# Mutating a nanobody against a VVA0879 family protein

The target is a VVA0879 family protein from Ruthenibacterium lactatiformans.

Target sequence: MKYKKIQTEQQWLNEGIAKYGAWIPNWRFKCPCCGRINTAEEFDKVGLDVEDASQFCIGNFKKKTGCNYATMRTISRHNEGCRLIRFDDGRRLAVFDFSD

Starting nanobody (numbered sequentially along the chain): QVQLVESGGGPVEAGGSLRLSCAASGRTDSISNMAWFRQAPGKEREFLSVLYRQFSLASIADSVKGRFTMSRDPAKITVYLQMNGLKPEDTAVYYCAARRRGSGGYSSVPEPYADWGQGTQVTVSS

Backbone model:
Amino acid sequence: MKYKKIQTEQQWLNEGIAKYGAWIPNWRFKCPCCGRINTAEEFDKVGLDVEDASQFCIGNFKKKTGCNYATMRTISRHNEGCRLIRFDDGRRLAVFDFSD
Amino acid sequence: QVQLVESGGGPVEAGGSLRLSCAASGRTDSISNMAWFRQAPGKEREFLSVLYRQFSLASIADSVKGRFTMSRDPAKITVYLQMNGLKPEDTAVYYCAARRRGSGGYSSVPEPYADWGQGTQVTVSS
């Protein structure tokens, strides 16, 4: 499986801060399946974990919006549009790419 | 249901520092995020910071950015608020709050938070 980018958590967080600032609800993620730009704010507004915006297209939770793609569900043909985040404790997490 | 217990408040001189702690217990697997708020006499509760479940980045309110930081211990059941450069205007009761998954509304306002600590008093003298 190939990912667009493989990063440590700190490298990924630093990139997000540089693009969007430290207020995570402003962060924007691109679904690799349908191309929709999902913001962490729209997840926050409906009581979802804002961090899930990096792993789930909003269509998993909202009718007629986005699609039902999720990075960690199963092996996917869309991994080349995703990043892999490696945590210090050995956890790995596939996330959507950032948007502009 | 989640129980939250704050500690670490007290009197401090202007320019000083305090570190508040909030220990969570009970159904902690139901928590989507934890936040710090404060309430000065005669004022509304003011959002200070929020920390989400997975990532080590806290989001901090502009009013205290650069002076306050929020963190969590490695076990992720205790959160902290480090307060530096304290001013008399920071005098307030400081509250820890936990938001459950699926609660509607924004993490930066009090209404979505179902579980609150009793509060800890911070008094900054000049």
């Amino acid at each position: 499986m190939k990912y667009k980018k493989i990063q440590t958590e700190q490298q990924w967080l630093n990139e997000g801060i540089a693009k969007y600032g430290a207020w995570i609800p402003n962060w924007r993620f691109k679904c690799p399946c349908c191309g929709r730009i999902n913001t962490a704010e729209e997840f926050d507004k409906v009581g979802l974990d804002v961090e899930d915006a990096s792993q789930f297209c909003i269509g998993n939770f909202k009718k007629k919006t986005g699609c039902n793609y999720a990075t960690m569900r199963t092996i996917s043909r869309h991994n080349e549009g995703c990043r892999l985040i490696r945590f210090d404790d050995g956890r790995r997490l596939a996330v959507f790419d950032f948007s502009d | 249901q989640v129980q939250l217990v704050e500690s670490g408040g007290g009197p401090v001189e202007a320019g000083g520092s305090l570190r508040l702690s909030c220990a969570a217990s009970g159904r902690t697997d139901s928590i989507s995020n934890m936040a710090w708020f404060r309430q000065a006499p005669g004022k509304e509760r003011e959002f200070l910071s929020v920390l989400y479940r997975q990532f080590s980045l806290a989001s901090i309110a502009d009013s205290v950015k650069g002076r306050f930081t929020m963190s969590r211990d490695p076990a992720k059941i205790t959160v902290y608020l480090q307060m530096n450069g304290l001013k008399p205007e920071d005098t307030a009761v400081y509250y820890c709050a936990a938001r459950r998954r699926g609660s509607g509304g924004y993490s930066s306002v009090p209404e979505p938070y179902a579980d609150w600590g009793q509060g800890t008093q911070v008094t900054v003298s000049s």

All structures and outcomes here come from computation, and none was measured in a laboratory.

## Trial 1: p.Val109Tyr

What does p.Val109Tyr in CDR3 do to the starting design, our reference?

Prediction: It ranks worse. Val109 has no lasting contact with the target, and the tyrosine variant cannot be placed reliably, so contacts offer no explanation.

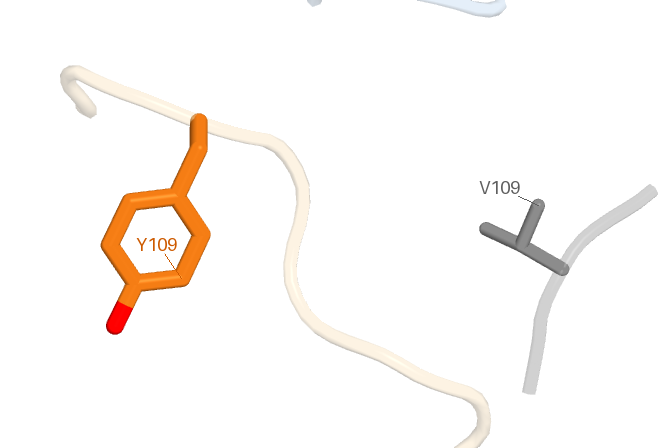
p.Val109Tyr overlaid on the reference pose, with the old side chain gray, the new one orange, and no target residue (blue in these close-ups) near enough to draw. Here and below, any dashes link polar atoms that lie close in one sampled model; the discussion ignores those that don't recur across predictions.

## Trial 2: p.Gln54Phe

How does p.Gln54Phe in CDR2 fare?

Prediction: Predicted affinity falls. Phe54 keeps glutamine's packing and backbone hydrogen bond with target Glu51, and also reaches target Phe87 and Leu93. The binder's Phe55 loses those two partners while gaining target Ile24, suggesting that the adjacent rings compete for one hydrophobic patch.

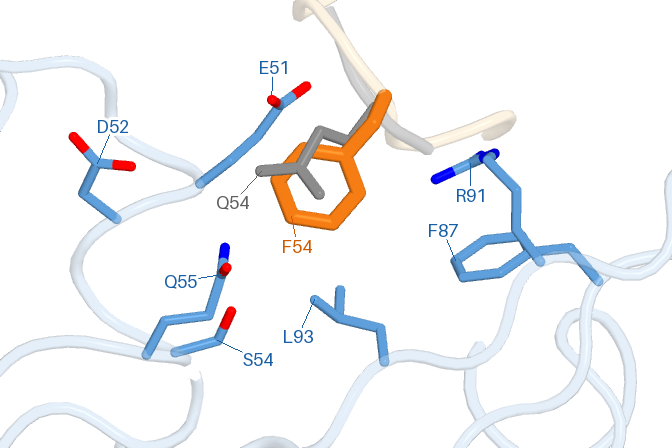
p.Gln54Phe with target Glu51, Phe87 and Leu93.

## Trial 3: p.Gln54Phe/p.Val109Tyr

What happens when p.Gln54Phe/p.Val109Tyr are combined?

Prediction: The pair is predicted to destabilize the complex. Phe54 rests against target Glu51 without the backbone hydrogen bond, and the binder's Phe55 lets go of target Leu93. Tyr109 finds no partner, and new packing between binder Arg101 and target Asp49 apparently does not compensate.

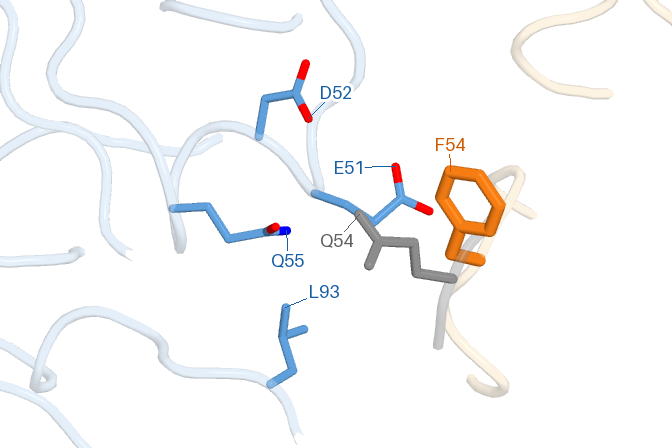
The p.Gln54Phe site with target Glu51 and Leu93.

## Trial 4: p.Gln54Arg/p.Arg99Pro

What follows from p.Gln54Arg/p.Arg99Pro, in CDR2 and CDR3?

Prediction: The variant ranks far worse, and its pose is uncertain. In the reference, Gln54 contacts target Glu51 and Arg99 forms a salt bridge with target Asp44. Proline cannot make that bridge and may constrain the loop, but the two mutations' effects cannot be separated.

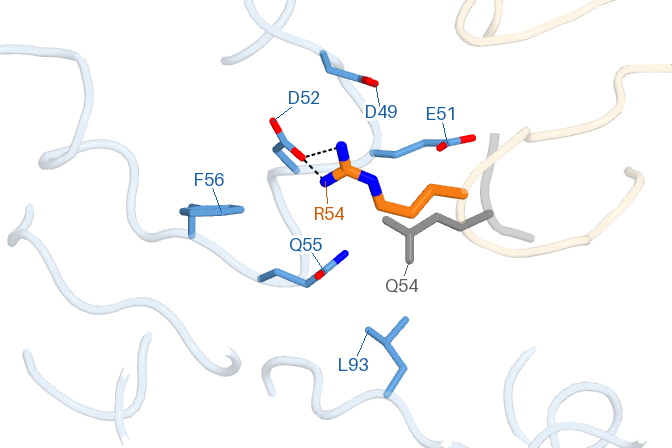
The p.Gln54Arg site with target Asp49, Glu51 and Asp52.

## Trial 5: p.Phe55Leu

How does the smaller side chain of p.Phe55Leu do in CDR2?

Prediction: It is predicted to bind worse. Phe55 lies against target Trp12, Glu51, Phe87 and Leu93, with a backbone hydrogen bond to Glu51. Leucine touches only target Ile24 and Glu51, so in this pose it seems to leave the hydrophobic patch uncovered.

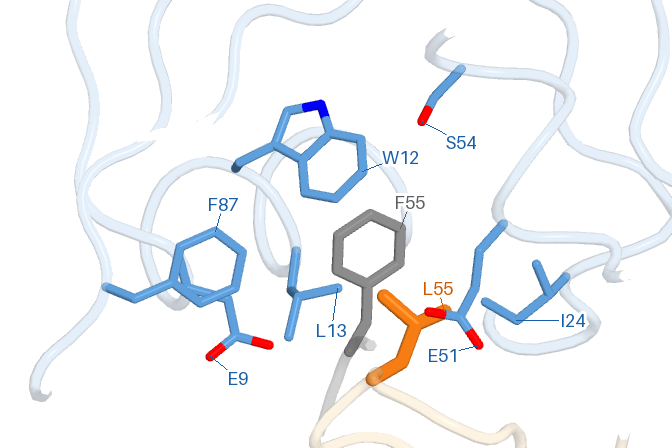
p.Phe55Leu with target Trp12, Ile24, Glu51 and Phe87.

## Trial 6: p.Phe55Leu/p.Arg99Tyr

And what of p.Phe55Leu/p.Arg99Tyr together?

Prediction: The pair is predicted to be strongly advantageous and becomes the reference. Tyr99 replaces arginine's salt bridge to target Asp44 with a hydrogen bond and packing, and the pose shifts. Leu55 now sits against target Trp12 and Phe87. The binder's Gln54 and Leu57 gain backbone hydrogen bonds to target Arg91 and Glu9 respectively, while Leu57 leaves target Ile17, Ile24 and Trp27.

Since leucine alone ranks worse, adding tyrosine makes the difference, perhaps by favoring a pose that suits leucine. Tyrosine without leucine is untested.

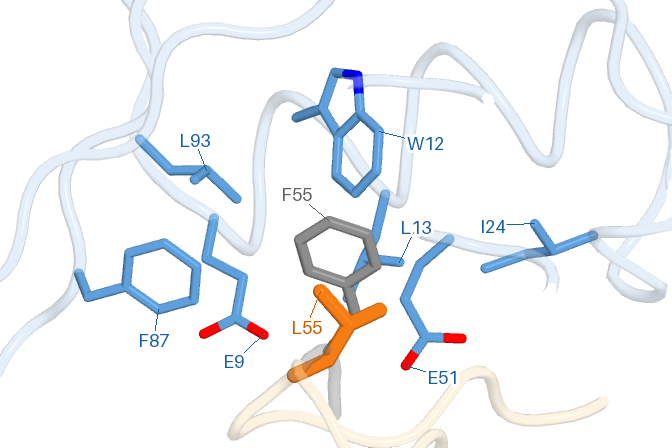
The p.Phe55Leu site with target Trp12, Phe87 and Leu93.

## Trial 7: p.Tyr99Asp

What is the effect of an acid in CDR3, with p.Tyr99Asp?

Prediction: Predicted affinity falls sharply. Aspartate loses tyrosine's hold on target Asp44, probably because it is short and carries the same charge. The pose shifts, returning the binder's Leu57 to target Ile17 and Ile24.

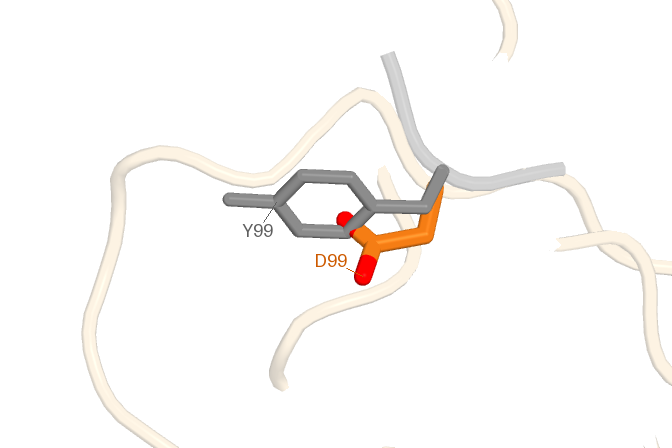
p.Tyr99Asp with the reference overlaid on the variant's pose and no target residue near enough to draw.

## Trial 8: p.Gln54Phe

How does p.Gln54Phe fare alongside Leu55 and Tyr99?

Prediction: It ranks better and is carried into the reference. Phe54 gives up glutamine's hydrogen bonds to target Glu51 and Gln55, keeps the backbone bond to target Arg91, and lies against target Val50, Glu51 and Leu93. Binder Ser32 and Tyr106 gain contacts with target Asp49, while binder Arg53 loses its salt bridge there.

Unlike in trial 2, the ring takes nothing from its neighbor. The smaller Leu55 and the shifted pose plausibly let them share the patch.

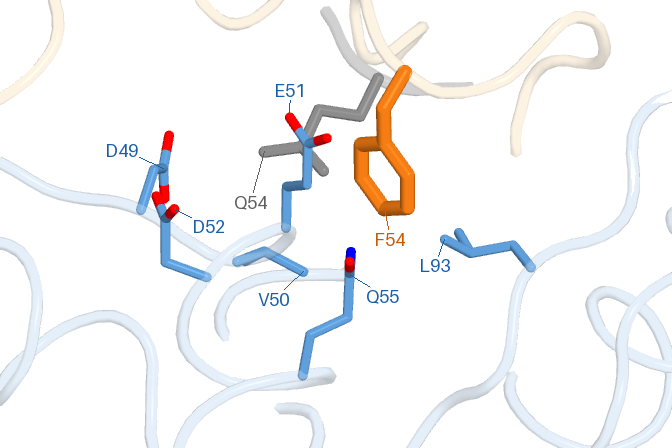
p.Gln54Phe with target Val50, Glu51 and Leu93.

## Trial 9: p.Ser108Asp/p.Val109Tyr

What comes of p.Ser108Asp/p.Val109Tyr in CDR3?

Prediction: This is predicted to be severely damaging. Neither position holds the target before or after, yet binder Ser32, Phe47 and Val50 lose packing against target Asp49, Trp23 and Ile24 respectively. Added negative charge may suit this acidic surface poorly, though neither mutation is tested alone on this reference.

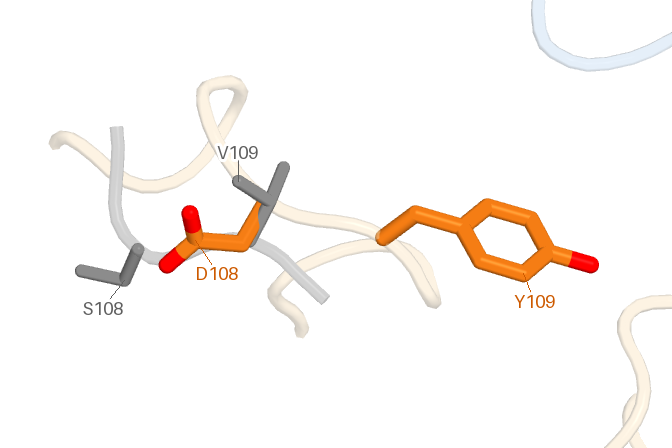
p.Ser108Asp/p.Val109Tyr with the reference overlaid on the variant's pose and no target residue near enough to draw.

## Trial 10: p.Asn33Ser/p.Val109Tyr

What does p.Asn33Ser/p.Val109Tyr, in CDR1 and CDR3, do?

Prediction: The variant is predicted to bind better and becomes the reference. Asn33 only grazes target Asp49, and neither Ser33 nor Tyr109 makes a persistent contact. The contacts do not explain the gain, and neither mutation can be credited alone.

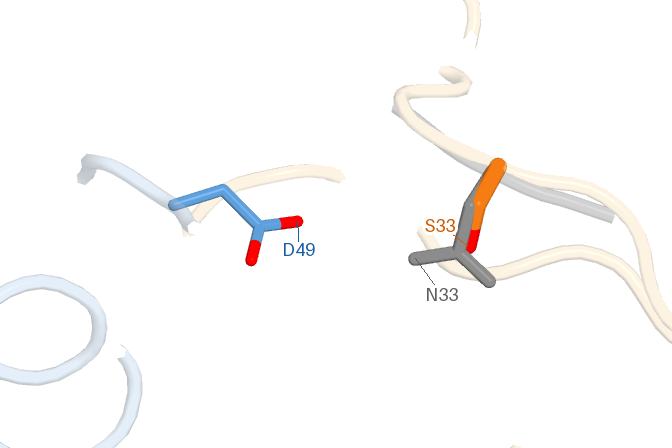
The p.Asn33Ser site with target Asp49.

## Trial 11: p.Ser56Thr/p.Pro112Val

How does p.Ser56Thr/p.Pro112Val, in CDR2 and CDR3, compare?

Prediction: It ranks far worse. Thr56 keeps serine's hydrogen bonds to target Glu9, and Val112 meets target Trp23 as proline does. However, binder Ser103 and Gly105 lose backbone hydrogen bonds to target Asp44, and binder Val50 leaves target Ile24. Proline may help shape CDR3, but threonine's added bulk could also matter.

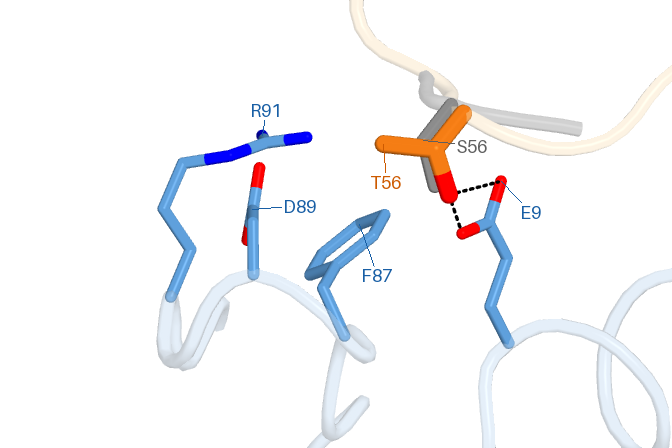
The p.Ser56Thr site with target Glu9, Phe87 and Arg91.

## Trial 12: p.Leu57Gln/p.Tyr109Lys

What about p.Leu57Gln/p.Tyr109Lys, in CDR2 and CDR3?

Prediction: Predicted affinity falls. Gln57 retains leucine's contacts with target Glu9 and Gln10 but loses Leu13, a plausible cost of putting a polar group on a hydrophobic spot. Lys109, like tyrosine, stays clear of the target, and its share of the effect is unknown.

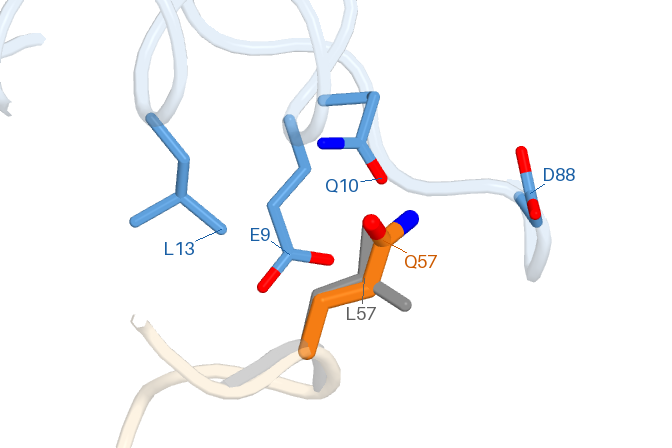
The p.Leu57Gln site with target Glu9, Gln10 and Leu13.

## Trial 13: p.Ala58Val/p.Tyr109Met

How does the complex respond to p.Ala58Val/p.Tyr109Met, in CDR2 and CDR3?

Prediction: The pair is predicted to destabilize it greatly, and no dependable pose emerges. In the reference, Ala58 just brushes target Leu13 and Tyr109 has no stable partner, so the contacts leave this loss unexplained.

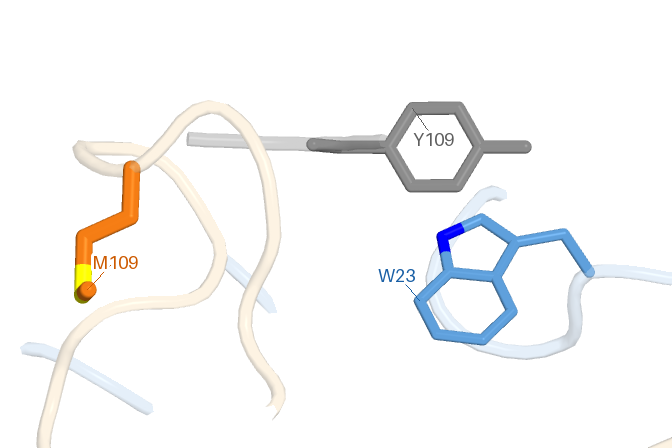
The p.Tyr109Met site overlaid on the reference pose, with target Trp23.

## Trial 14: p.Val50Ile/p.Tyr99Arg

What results from p.Val50Ile/p.Tyr99Arg, in CDR2 and CDR3?

Prediction: The variant is predicted to bind far worse. Ile50 meets target Trp23 instead of valine's partner Ile24, and Arg99 restores the salt bridge to target Asp44. The pose shifts, and binder Ser32 loses target Asp49. This fits the idea that Tyr99 supports the preferred pose, although isoleucine may contribute to the loss.

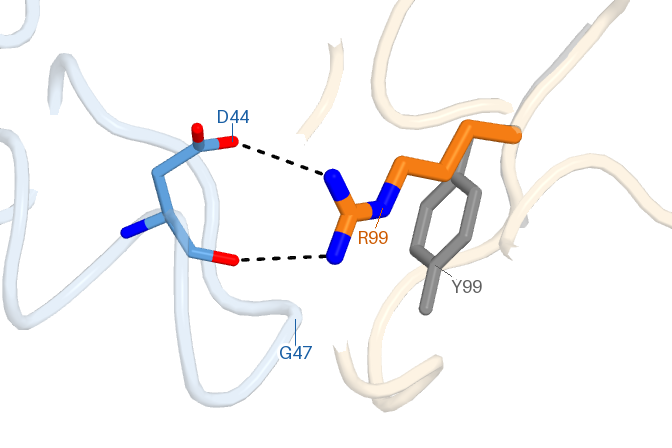
The p.Tyr99Arg site with target Asp44 and Gly47, the reference overlaid on the variant's pose.

## Trial 15: p.Tyr52Phe/p.Ser107Asn

Where does p.Tyr52Phe/p.Ser107Asn, in CDR2 and CDR3, rank?

Prediction: It ranks worse. Phe52 keeps tyrosine's packing against target Ile24 and Val50 and adds Pro25. Asn107 presses on target Glu41, which serine hardly reaches, while binder Tyr106 loses that contact. Asparagine may displace its neighbor, but the missing hydroxyl at position 52 could also count.

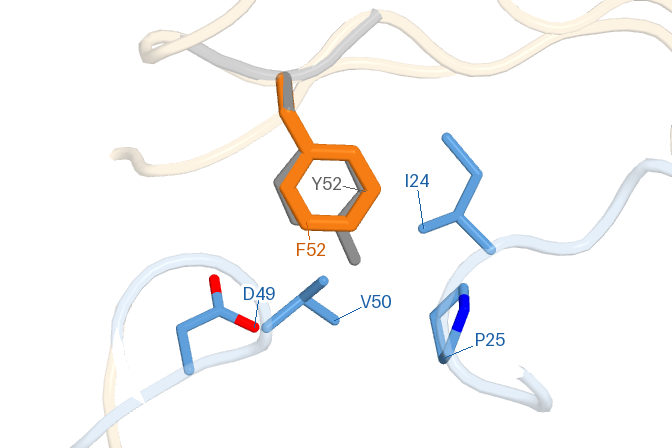
The p.Tyr52Phe site with target Ile24, Pro25 and Val50.

## Trial 16: p.Phe54Met

What does the flexible side chain of p.Phe54Met do in CDR2?

Prediction: It is predicted to be highly damaging. Methionine keeps the contact with target Glu51 and the backbone bond to target Arg91, but loses target Val50 and Leu93. In this pose, a broad, rigid ring seems better able to span them.

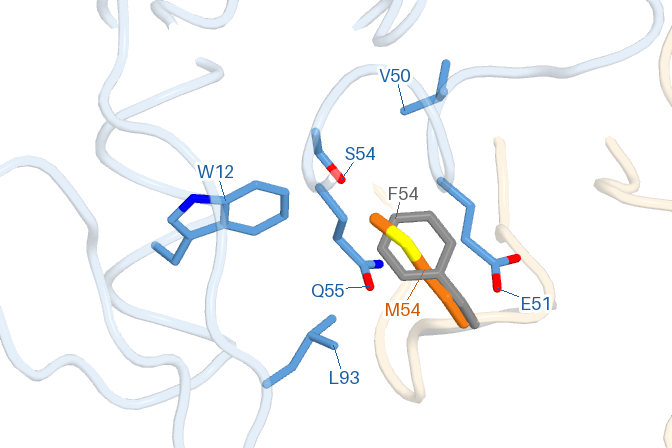
p.Phe54Met with target Val50, Glu51 and Leu93.

## What the target wants from a binder

The best design comes from trial 10 and carries p.Asn33Ser/p.Gln54Phe/p.Phe55Leu/p.Arg99Tyr/p.Val109Tyr. It ranks far better than the start, with a confidently predicted interface.

Final sequence: QVQLVESGGGPVEAGGSLRLSCAASGRTDSISSMAWFRQAPGKEREFLSVLYRFLSLASIADSVKGRFTMSRDPAKITVYLQMNGLKPEDTAVYYCAAYRRGSGGYSSYPEPYADWGQGTQVTVSS

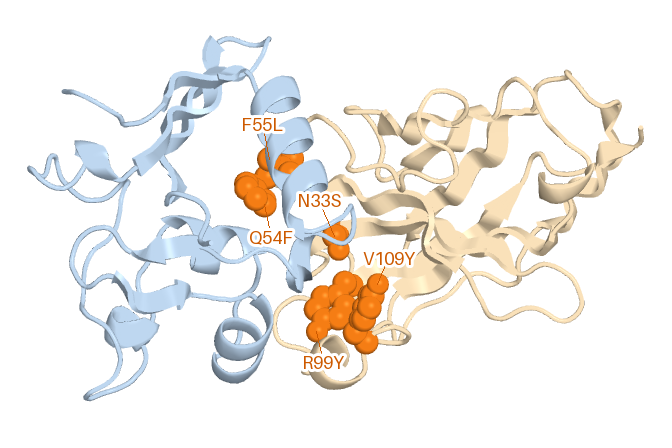
The final complex, with the target pale blue, the binder pale orange and side chains that differ from the start as orange spheres.

In CDR2, the predictions favor an aromatic ring at position 54, against target Val50, Glu51 and Leu93, beside leucine at 55, against target Trp12 and Phe87. Both rank better only in designs with Tyr99. The binder's Ser56 hydrogen-bonds to target Glu9, and its hydrophobic Leu57 covers target Leu13.

In CDR3, they favor tyrosine at 99, which both packs against and hydrogen-bonds to target Asp44. The binder's backbone from Gly102 to Tyr106 also bonds to Asp44, while Tyr106 and CDR1's Ser32 engage target Asp49. Target Trp23 and Ile24 provide another nonpolar surface, met by binder Phe47, Pro112 and Tyr113 at the tryptophan and by binder Val50 and Tyr52 at the isoleucine.

The predictions disfavor adjacent phenylalanines at binder positions 54 and 55 in the starting pose, and methionine at 54 or aspartate at 99 in the shifted one. Paired mutations suggest, less firmly, avoiding arginine or proline at 99, aspartate at 108, a polar residue at 57, and replacement of Pro112.